Biochemist: The target is cytochrome b562 from Chromobacterium: MIAPIFCFVLLHAPSARAGELKSVMKDMKAAMSGAMGSATLPEFTKQLERLRQDAQIASRLSYSGDAATYRQGMQDLQRNLEAAEREAKAGDLTAAKSALQLASRTKRRYHDLLN

The starting design, our first template, is a 70-residue minibinder: EFFFAFLIRSKDPDFRELRRLFRRYLRSDDPKAARREMRDFAKRTGNEDVRMAFLFLMFMEGFDFDDLDD

In silico complex, binder last:
């Protein structure tokens, strides 16, 4: 088995990005629900790290030529995750959950822009 | 922030159609039917970036991705 052959196959493999992306986003939803439902900072932090790892995978899977729209969405998500991490490190579970809620702040903004 | 600003301002016909369908969803008395329209469009488009943007948009709206399979 020759390493160059494996690299060539990987570089030319048909994209299954949409199917894999859907699977990753399913896990992201589970991690989000787990974080929001957690009763302790250690459990919140564990689910937040799971969500951060999934977001990194989703960012890589979404890249194709003109993926700027999707990439901006992932950057917005990552900023919210960073804010949640800061609040969790400060020991404030309620504030960390509030920072994690993407819908309260981002949803209002895009509803205003579309209406 | 940047995702939705780009979505709103894109001149790509496929993103303009996604935006139009999403506006209809936001105003719809039958949001389930409006989501099916968006899904059906996203599945038909040859523009993978639009399909991925649709999936992220549904994540932001909090929808169950299992409901998007058929």
């Amino acid at each position: 088995m020759i390493a160059p052959i494996f690299c060539f196959v990987l570089l030319h493999a048909p994209s299954a990005r949409a199917g894999e992306l859907k699977s990753v986003m399913k896990d992201m939803k589970a991690a989000m629900s787990g974080a929001m439902g957690s009763a302790t900072l250690p459990e919140f932090t564990k689910q937040l790290e799971r969500l951060r790892q999934d977001a990194q995978i989703a960012s890589r899977l979404s890249y194709s030529g003109d993926a700027a729209t999707y990439r901006q969405g992932m950057q917005d998500l990552q900023r919210n995750l960073e804010a949640a991490e800061r609040e969790a490190k400060a020991g404030d579970l309620t504030a960390a959950k509030s920072a994690l809620q993407l819908a309260s702040r981002t949803k209002r903004r895009y509803h205003d822009l579309l209406n | 922030e940047f995702f939705f600003a780009f979505l709103i301002r894109s001149k790509d016909p496929d993103f303009r159609e996604l935006r139009r369908l999403f506006r209809r969803y936001l105003r719809s008395d039958d949001p389930k039917a409006a989501r099916r329209e968006m899904r059906d469009f996203a599945k038909r488009t040859g523009n993978e970036d639009v399909r991925m943007a649709f999936l992220f948009l549904m994540f932001m709206e909090g929808f169950d991705f299992d409901d998007l399979d058929d």

Where does it sit?

Structural biologist: Across a mostly helical surface. Binder helix 4 lies against target Leu21, Met25 and Tyr70, helices 1 and 2 reach target Tyr110 and Leu114, and the acidic tail faces target Lys22 and Lys26. These structures, and every verdict on binding, are computed rather than measured.

Biochemist: What do E1Y, F2L and R51Y do together?

Structural biologist: Predicted binding is weaker. Binder Glu1 had a backbone hydrogen bond to target Asp76, while binder Phe2 and Arg51 rested against target Gln72 and Ala18. The mutant cannot be placed reliably, and no single replacement can be blamed.

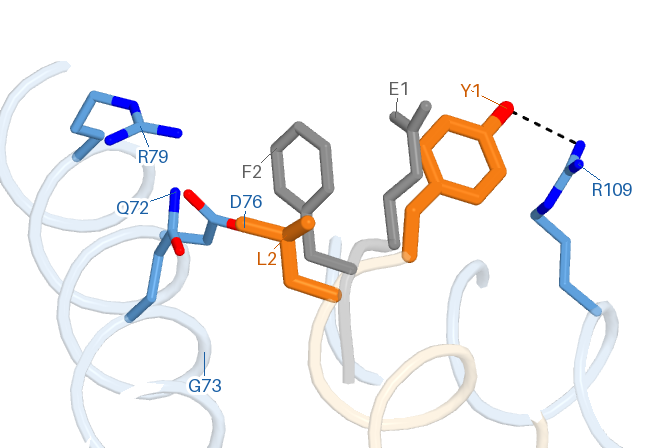
E1Y and F2L near target Gln72 and Asp76, with old side chains gray, new ones orange and target residues blue. Dashes in these pictures mark polar contacts in a single prediction; some don't hold up in repeat predictions, and the text doesn't count them.

Biochemist: And E61Q, in helix 4?

Structural biologist: It is less likely to bind, by the model. Binder Glu61 made a salt bridge with target Lys107 and a hydrogen bond to target Tyr110. Glutamine keeps the shape without the charge, so the charge probably matters, though the mutant's position is uncertain.

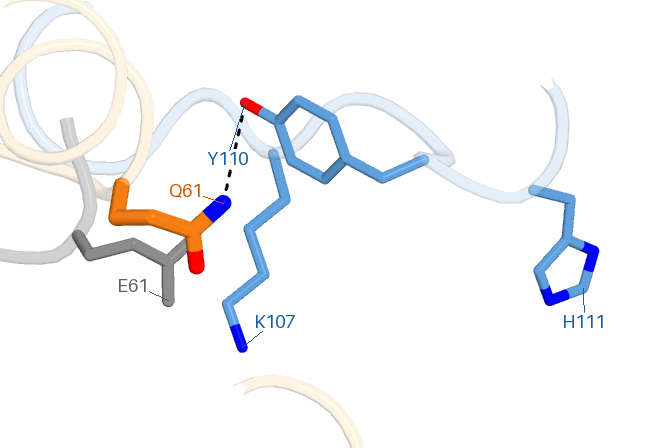
E61Q beside target Lys107, Tyr110 and His111.

Biochemist: What about R24E, in helix 2?

Structural biologist: It weakens predicted binding and leaves no dependable binding geometry. Binder Arg24 had no consistent contact with the target, so the contacts don't explain this.

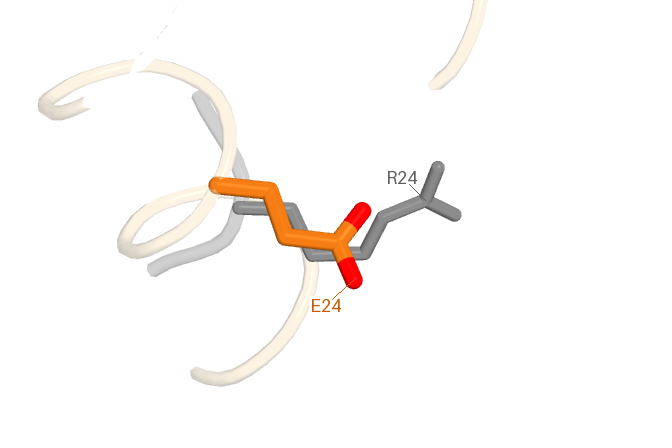
R24E, with no target residue close enough to draw.

Biochemist: What happens with F2S, in helix 1?

Structural biologist: Predicted binding is far stronger, and this becomes the template. The phenylalanine leaned on target Gln72, whereas serine only grazes Gln72 and Asp76. Elsewhere, binder Ile8 gains target Tyr110 and binder Gly62 gains a backbone hydrogen bond to target Lys29, though helix 4 loses some packing. Removing the ring may let the binder settle differently.

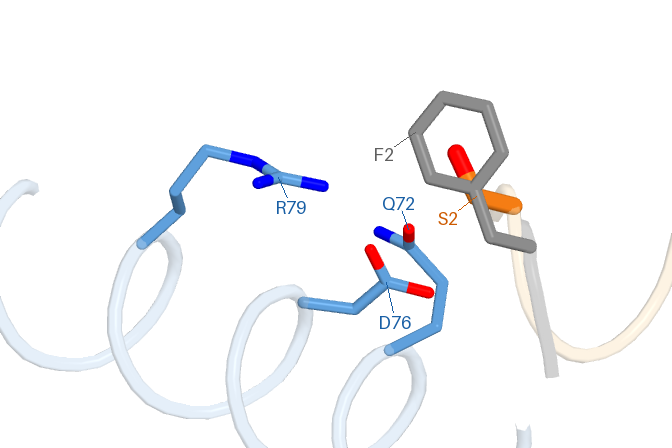
F2S near target Gln72, Asp76 and Arg79.

Biochemist: And D66Y, in helix 5?

Structural biologist: The mutant is much less likely to bind, by the model. Binder Asp66 formed a salt bridge with target Lys26, and the neutral tyrosine finds no lasting partner. That charge pair appears valuable, although binder Ile8 also loses target Tyr110.

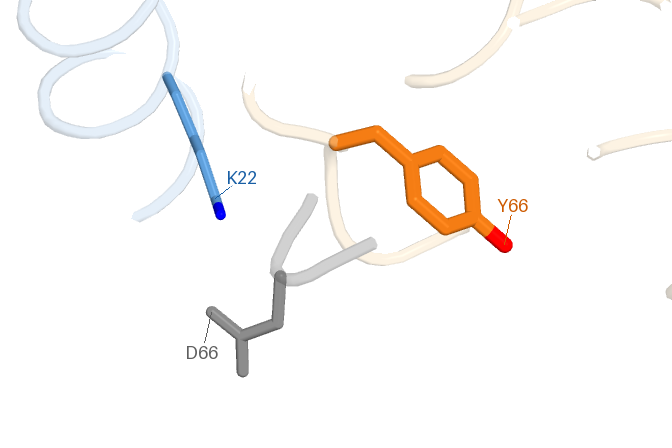
D66Y near target Lys22, with the old binder laid onto the new pose.

Biochemist: How do S2G, F3W and F15K fare?

Structural biologist: They give weaker predicted binding. Binder position 2 stays peripheral. Tryptophan keeps target Gly73 but loses the packing against target Thr69 and the backbone hydrogen bond to Asp76. Lysine, in helix 2, trades target Thr69 for a salt bridge with target Asp66. The new charge pair may not repay uncovering that threonine.

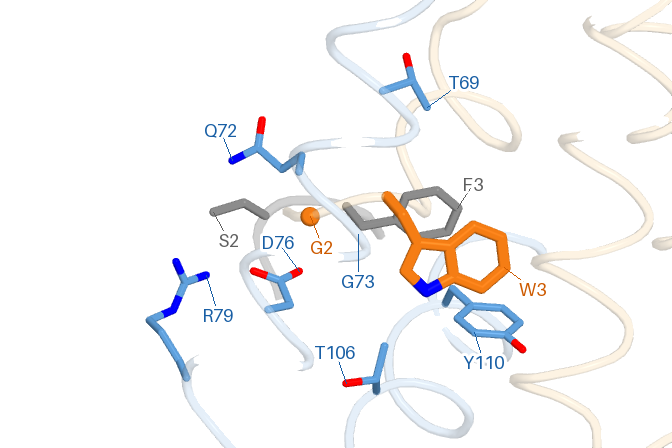
F3W and S2G near target Thr69, Gln72, Gly73 and Asp76.

Biochemist: What about M52V, F56M and F63A?

Structural biologist: Modelled binding is weaker. Valine keeps target Leu21 but exchanges Ser62 and Tyr70 for Arg17 and Ala18. Binder Met56 retains only target Tyr70, where the ring also covered Gly73 and Met74. Binder Ala63 preserves the backbone hydrogen bond to target Lys29, so altered helix 4 packing seems the likelier cause.

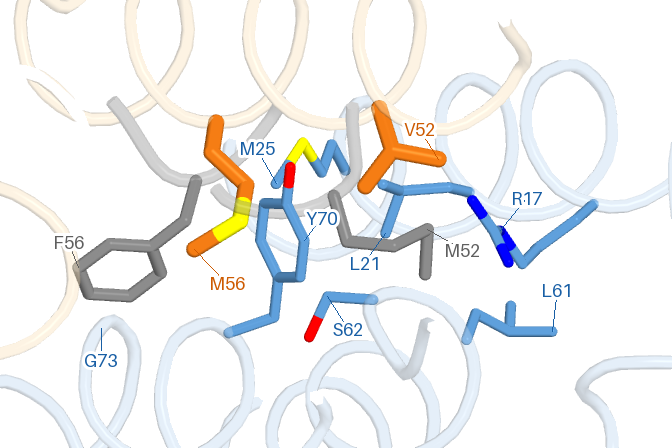
M52V and F56M near target Arg17, Leu21, Ser62 and Tyr70.

Biochemist: And F56M with E1S and F15Y?

Structural biologist: Predicted binding is essentially unchanged, so the template stays. Binder Ser1 hydrogen-bonds to target Asp76, which glutamate only brushed, and binder Tyr15 keeps a ring on target Thr69. This time binder Met56 covers target Tyr70, Gly73 and Met74 and adds Met25, suggesting that methionine can stand in for phenylalanine, depending on its neighbours.

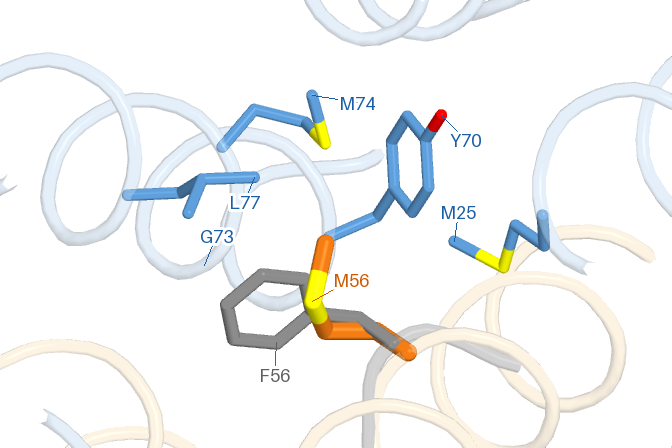
F56M among target Met25, Tyr70, Gly73 and Met74.

Biochemist: What do M52P and A53Q do?

Structural biologist: They make predicted binding much weaker. Proline meets the same target residues as methionine, and glutamine reaches target Thr69, where alanine skimmed Tyr70. However, binder Gly62 and Phe63 lose their backbone hydrogen bonds to target Lys29. Proline lacks the amide hydrogen a helix needs, so it may distort helix 4 and shift the following loop.

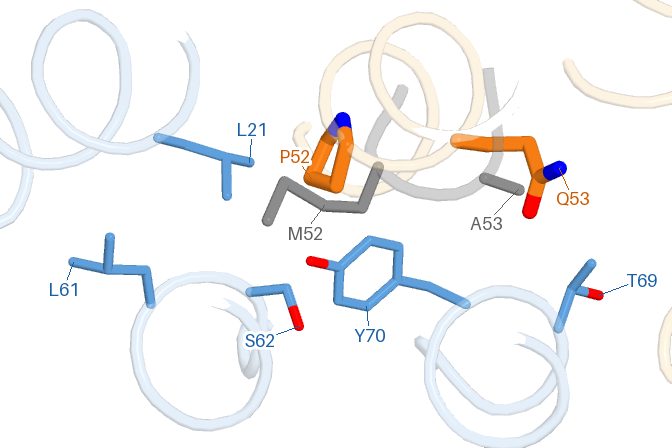
M52P and A53Q near target Leu21, Ser62, Thr69 and Tyr70.

Biochemist: How about F4I, I8W and F15T?

Structural biologist: By the model, that mutant is far less likely to bind. Binder Ile4 adds target Thr106 and Arg109 to Tyr110, but binder Trp8 keeps only target Leu113, losing Tyr110 and Leu114. Binder Thr15 hardly reaches target Thr69. Too much bulk at position 8 and too little at 15 could both contribute.

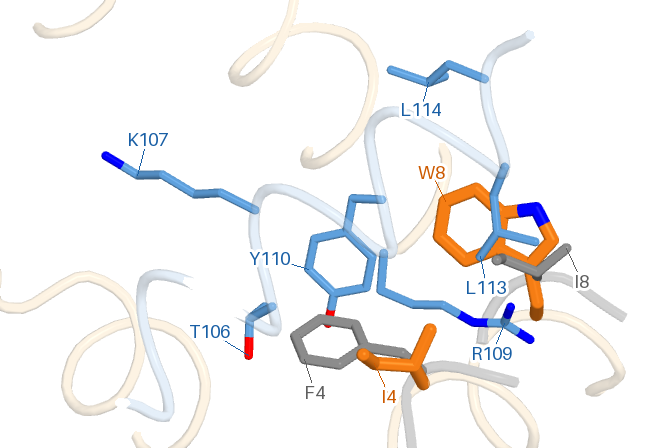
F4I and I8W near target Thr106, Tyr110, Leu113 and Leu114.

Biochemist: And F4W with E48P?

Structural biologist: Predicted binding is stronger, and both enter the template. The phenylalanine met only target Tyr110, while the broader tryptophan also spans Thr106, Lys107 and His111. Binder position 48 stays at the fringe near target Ser64, early in helix 4, where proline is generally easier to accommodate. The wider packing is a plausible cause, but neither replacement appears alone.

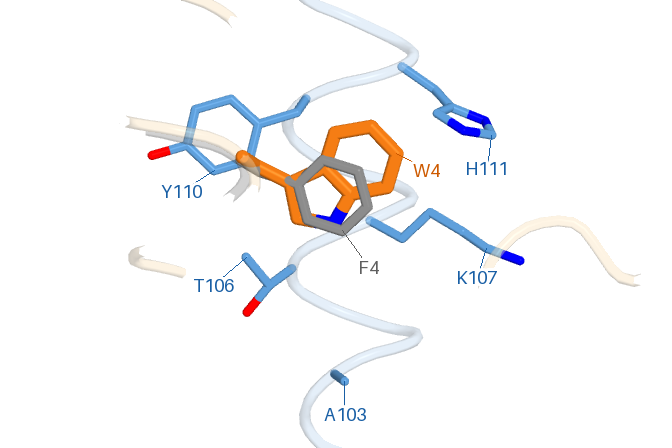
F4W beside target Thr106, Lys107, Tyr110 and His111.

Biochemist: What comes of M52A, F63A and F65L?

Structural biologist: Much weaker predicted binding. Binder Met52 touched target Leu21, Ser62, Ala67 and Tyr70, and alanine reaches only Tyr70. Binder Ala63 loses the hydrogen bond to target Lys29, and binder Leu65 no longer covers that lysine. Shrinking these side chains together probably removes too much nonpolar contact.

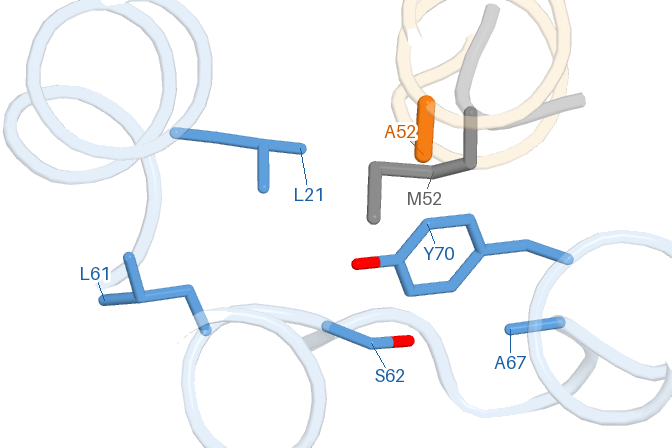
M52A near target Leu21, Ser62, Ala67 and Tyr70.

Biochemist: And F3M, F6Y and E61R?

Structural biologist: The model makes binding far less likely and finds no trustworthy placement. In the template, binder Phe3 and Phe6 cover the target helix around Thr69, and binder Glu61 hydrogen-bonds to target His111. Arginine near target Lys107 could be repelled, consistent with E61Q, but the ring replacements may also hurt.

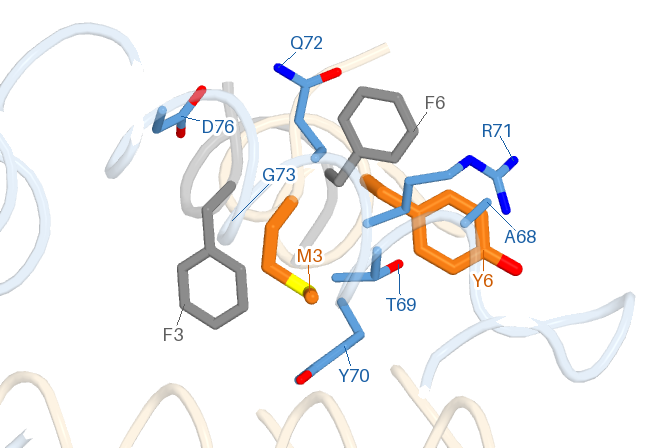
F3M and F6Y near target Thr69, Gln72 and Gly73, with the mutant laid onto the template's pose.

Biochemist: What about I8L with F15I?

Structural biologist: Predicted binding weakens sharply. Binder Leu8 keeps target Tyr110 and Leu114 and adds Leu113, but binder Ile15 loses target Thr69. Farther away, binder Phe56 leaves target Tyr70. The missing ring at position 15 is a reasonable suspect, since lysine and threonine there also accompanied losses, whereas tyrosine did not.

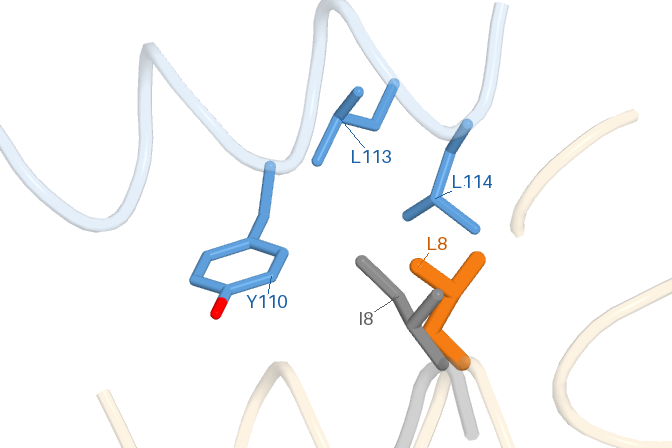
I8L beside target Tyr110, Leu113 and Leu114.

Biochemist: How do L7F, A53T and F63A fare?

Structural biologist: This mutant is more likely to bind, by the model, and becomes the template. Binder Leu7 scarcely met target Thr69, whereas phenylalanine lies against target Tyr110. Binder Thr53 exchanges alanine's packing on target Thr69 for a hydrogen bond to the backbone of Tyr70. Binder Ala63 keeps its backbone bond to target Lys29, which needs no ring. Together the gains apparently outweigh binder Trp4 losing target Lys107 and His111.

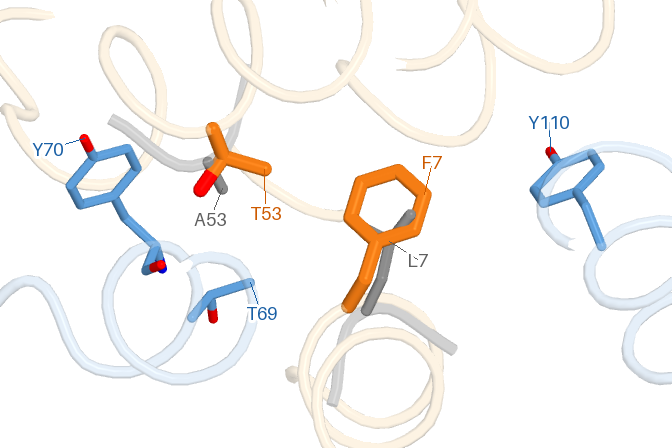
A53T and L7F near target Thr69, Tyr70 and Tyr110.

Biochemist: What about F7M, D49G and F59V?

Structural biologist: Predicted binding is far weaker, with no reliable arrangement of the complex. Besides the ring on target Tyr110, the mutant gives up binder Asp49, which hydrogen-bonded to the target backbone from Ala68 to Tyr70. It also loses binder Phe59, which nestled among target Met25, Met28, Lys29, Met32, Leu51 and Leu77. Valine is probably too short for that patch, though any of these losses could matter.

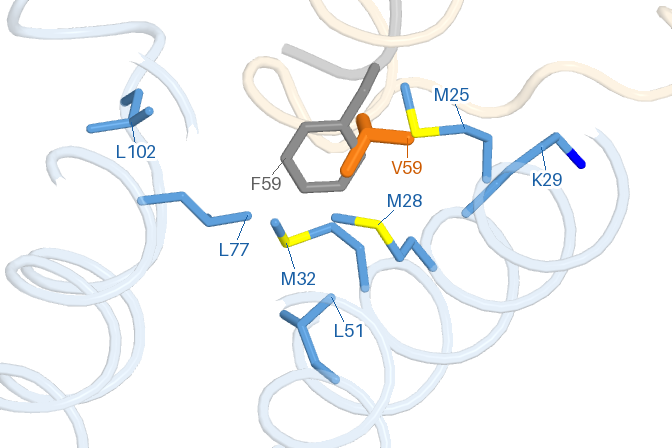
F59V among target Met25, Met28, Met32, Leu51 and Leu77.

Biochemist: And F3Y with F22V?

Structural biologist: Binding is predicted to be much weaker. Binder Tyr3 keeps the backbone bond to target Asp76, but its packing shifts from Thr69 toward that aspartate. Binder Phe22 lay against target Tyr110, while valine merely skims Leu114. Binder Phe7 also leaves target Tyr110, so the aromatic cluster there seems to loosen.

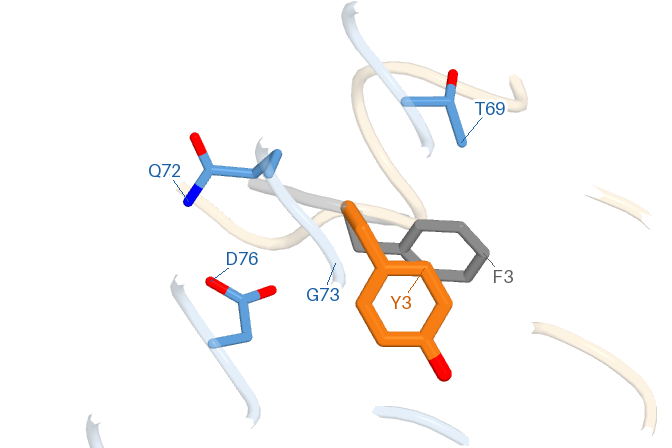
F3Y near target Thr69, Gln72, Gly73 and Asp76.

Biochemist: What does F59Y do?

Structural biologist: Predicted binding stays about level, and the template is kept. Tyrosine holds target Met25, Met28 and Lys29 but loses Met32, Leu51 and Leu77. Its hydroxyl may suit those nonpolar residues poorly, while the ring preserves enough packing.

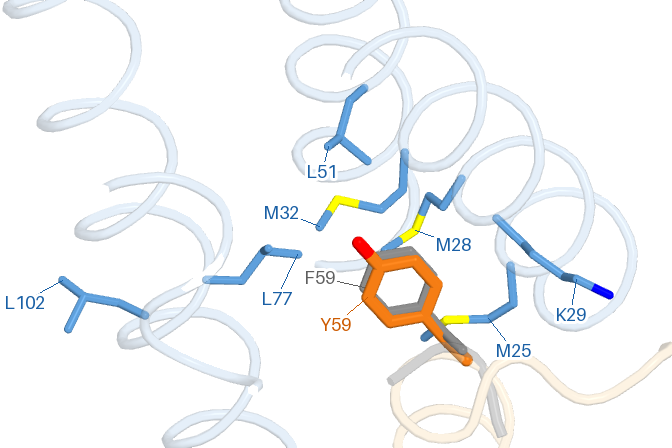
F59Y among target Met25, Met28, Lys29 and Met32.

Biochemist: Which design comes out best overall?

Structural biologist: The one carrying F2S, F4W, L7F, E48P, A53T and F63A. Its predicted binding is far stronger than the starting design's, and its interface is modelled with confidence. Its sequence is: ESFWAFFIRSKDPDFRELRRLFRRYLRSDDPKAARREMRDFAKRTGNPDVRMTFLFLMFMEGADFDDLDD

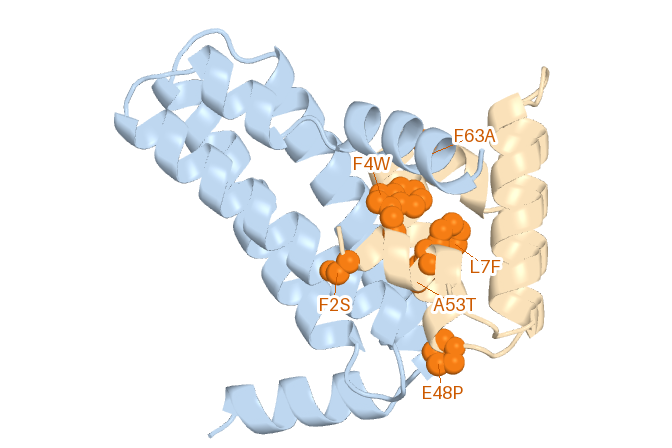
The final complex, with the target pale blue, the binder pale orange and side chains that differ from the start as orange spheres.

Biochemist: So what does this target want from a binder?

Structural biologist: The predictions favor large nonpolar side chains at binder positions 52, 56, 59 and 65, covering the target surface around Leu21, Met25 and Tyr70. Methionine suits 52 and can serve at 56, while 59 accepts phenylalanine or tyrosine. They also favor binder Trp4, Phe7 and Phe22 around target Tyr110, and rings at binder positions 3, 6 and 15 over target Thr69. Most of these preferences are inferred from combined replacements, but serine over phenylalanine at position 2 stands on its own.

Among polar contacts, they favor binder Asp66 opposite target Lys26, binder Asp49 and Thr53 bonding to the target backbone near Tyr70, and a loop backbone that reaches target Lys29. Binder Glu61 also seems worth keeping, although it has no steady contact in the final complex. By these predictions, the things to avoid are removing the charge at binder position 61 or 66, reversing it at 24, putting proline in the middle of helix 4, and trimming the side chains that cover the nonpolar patches.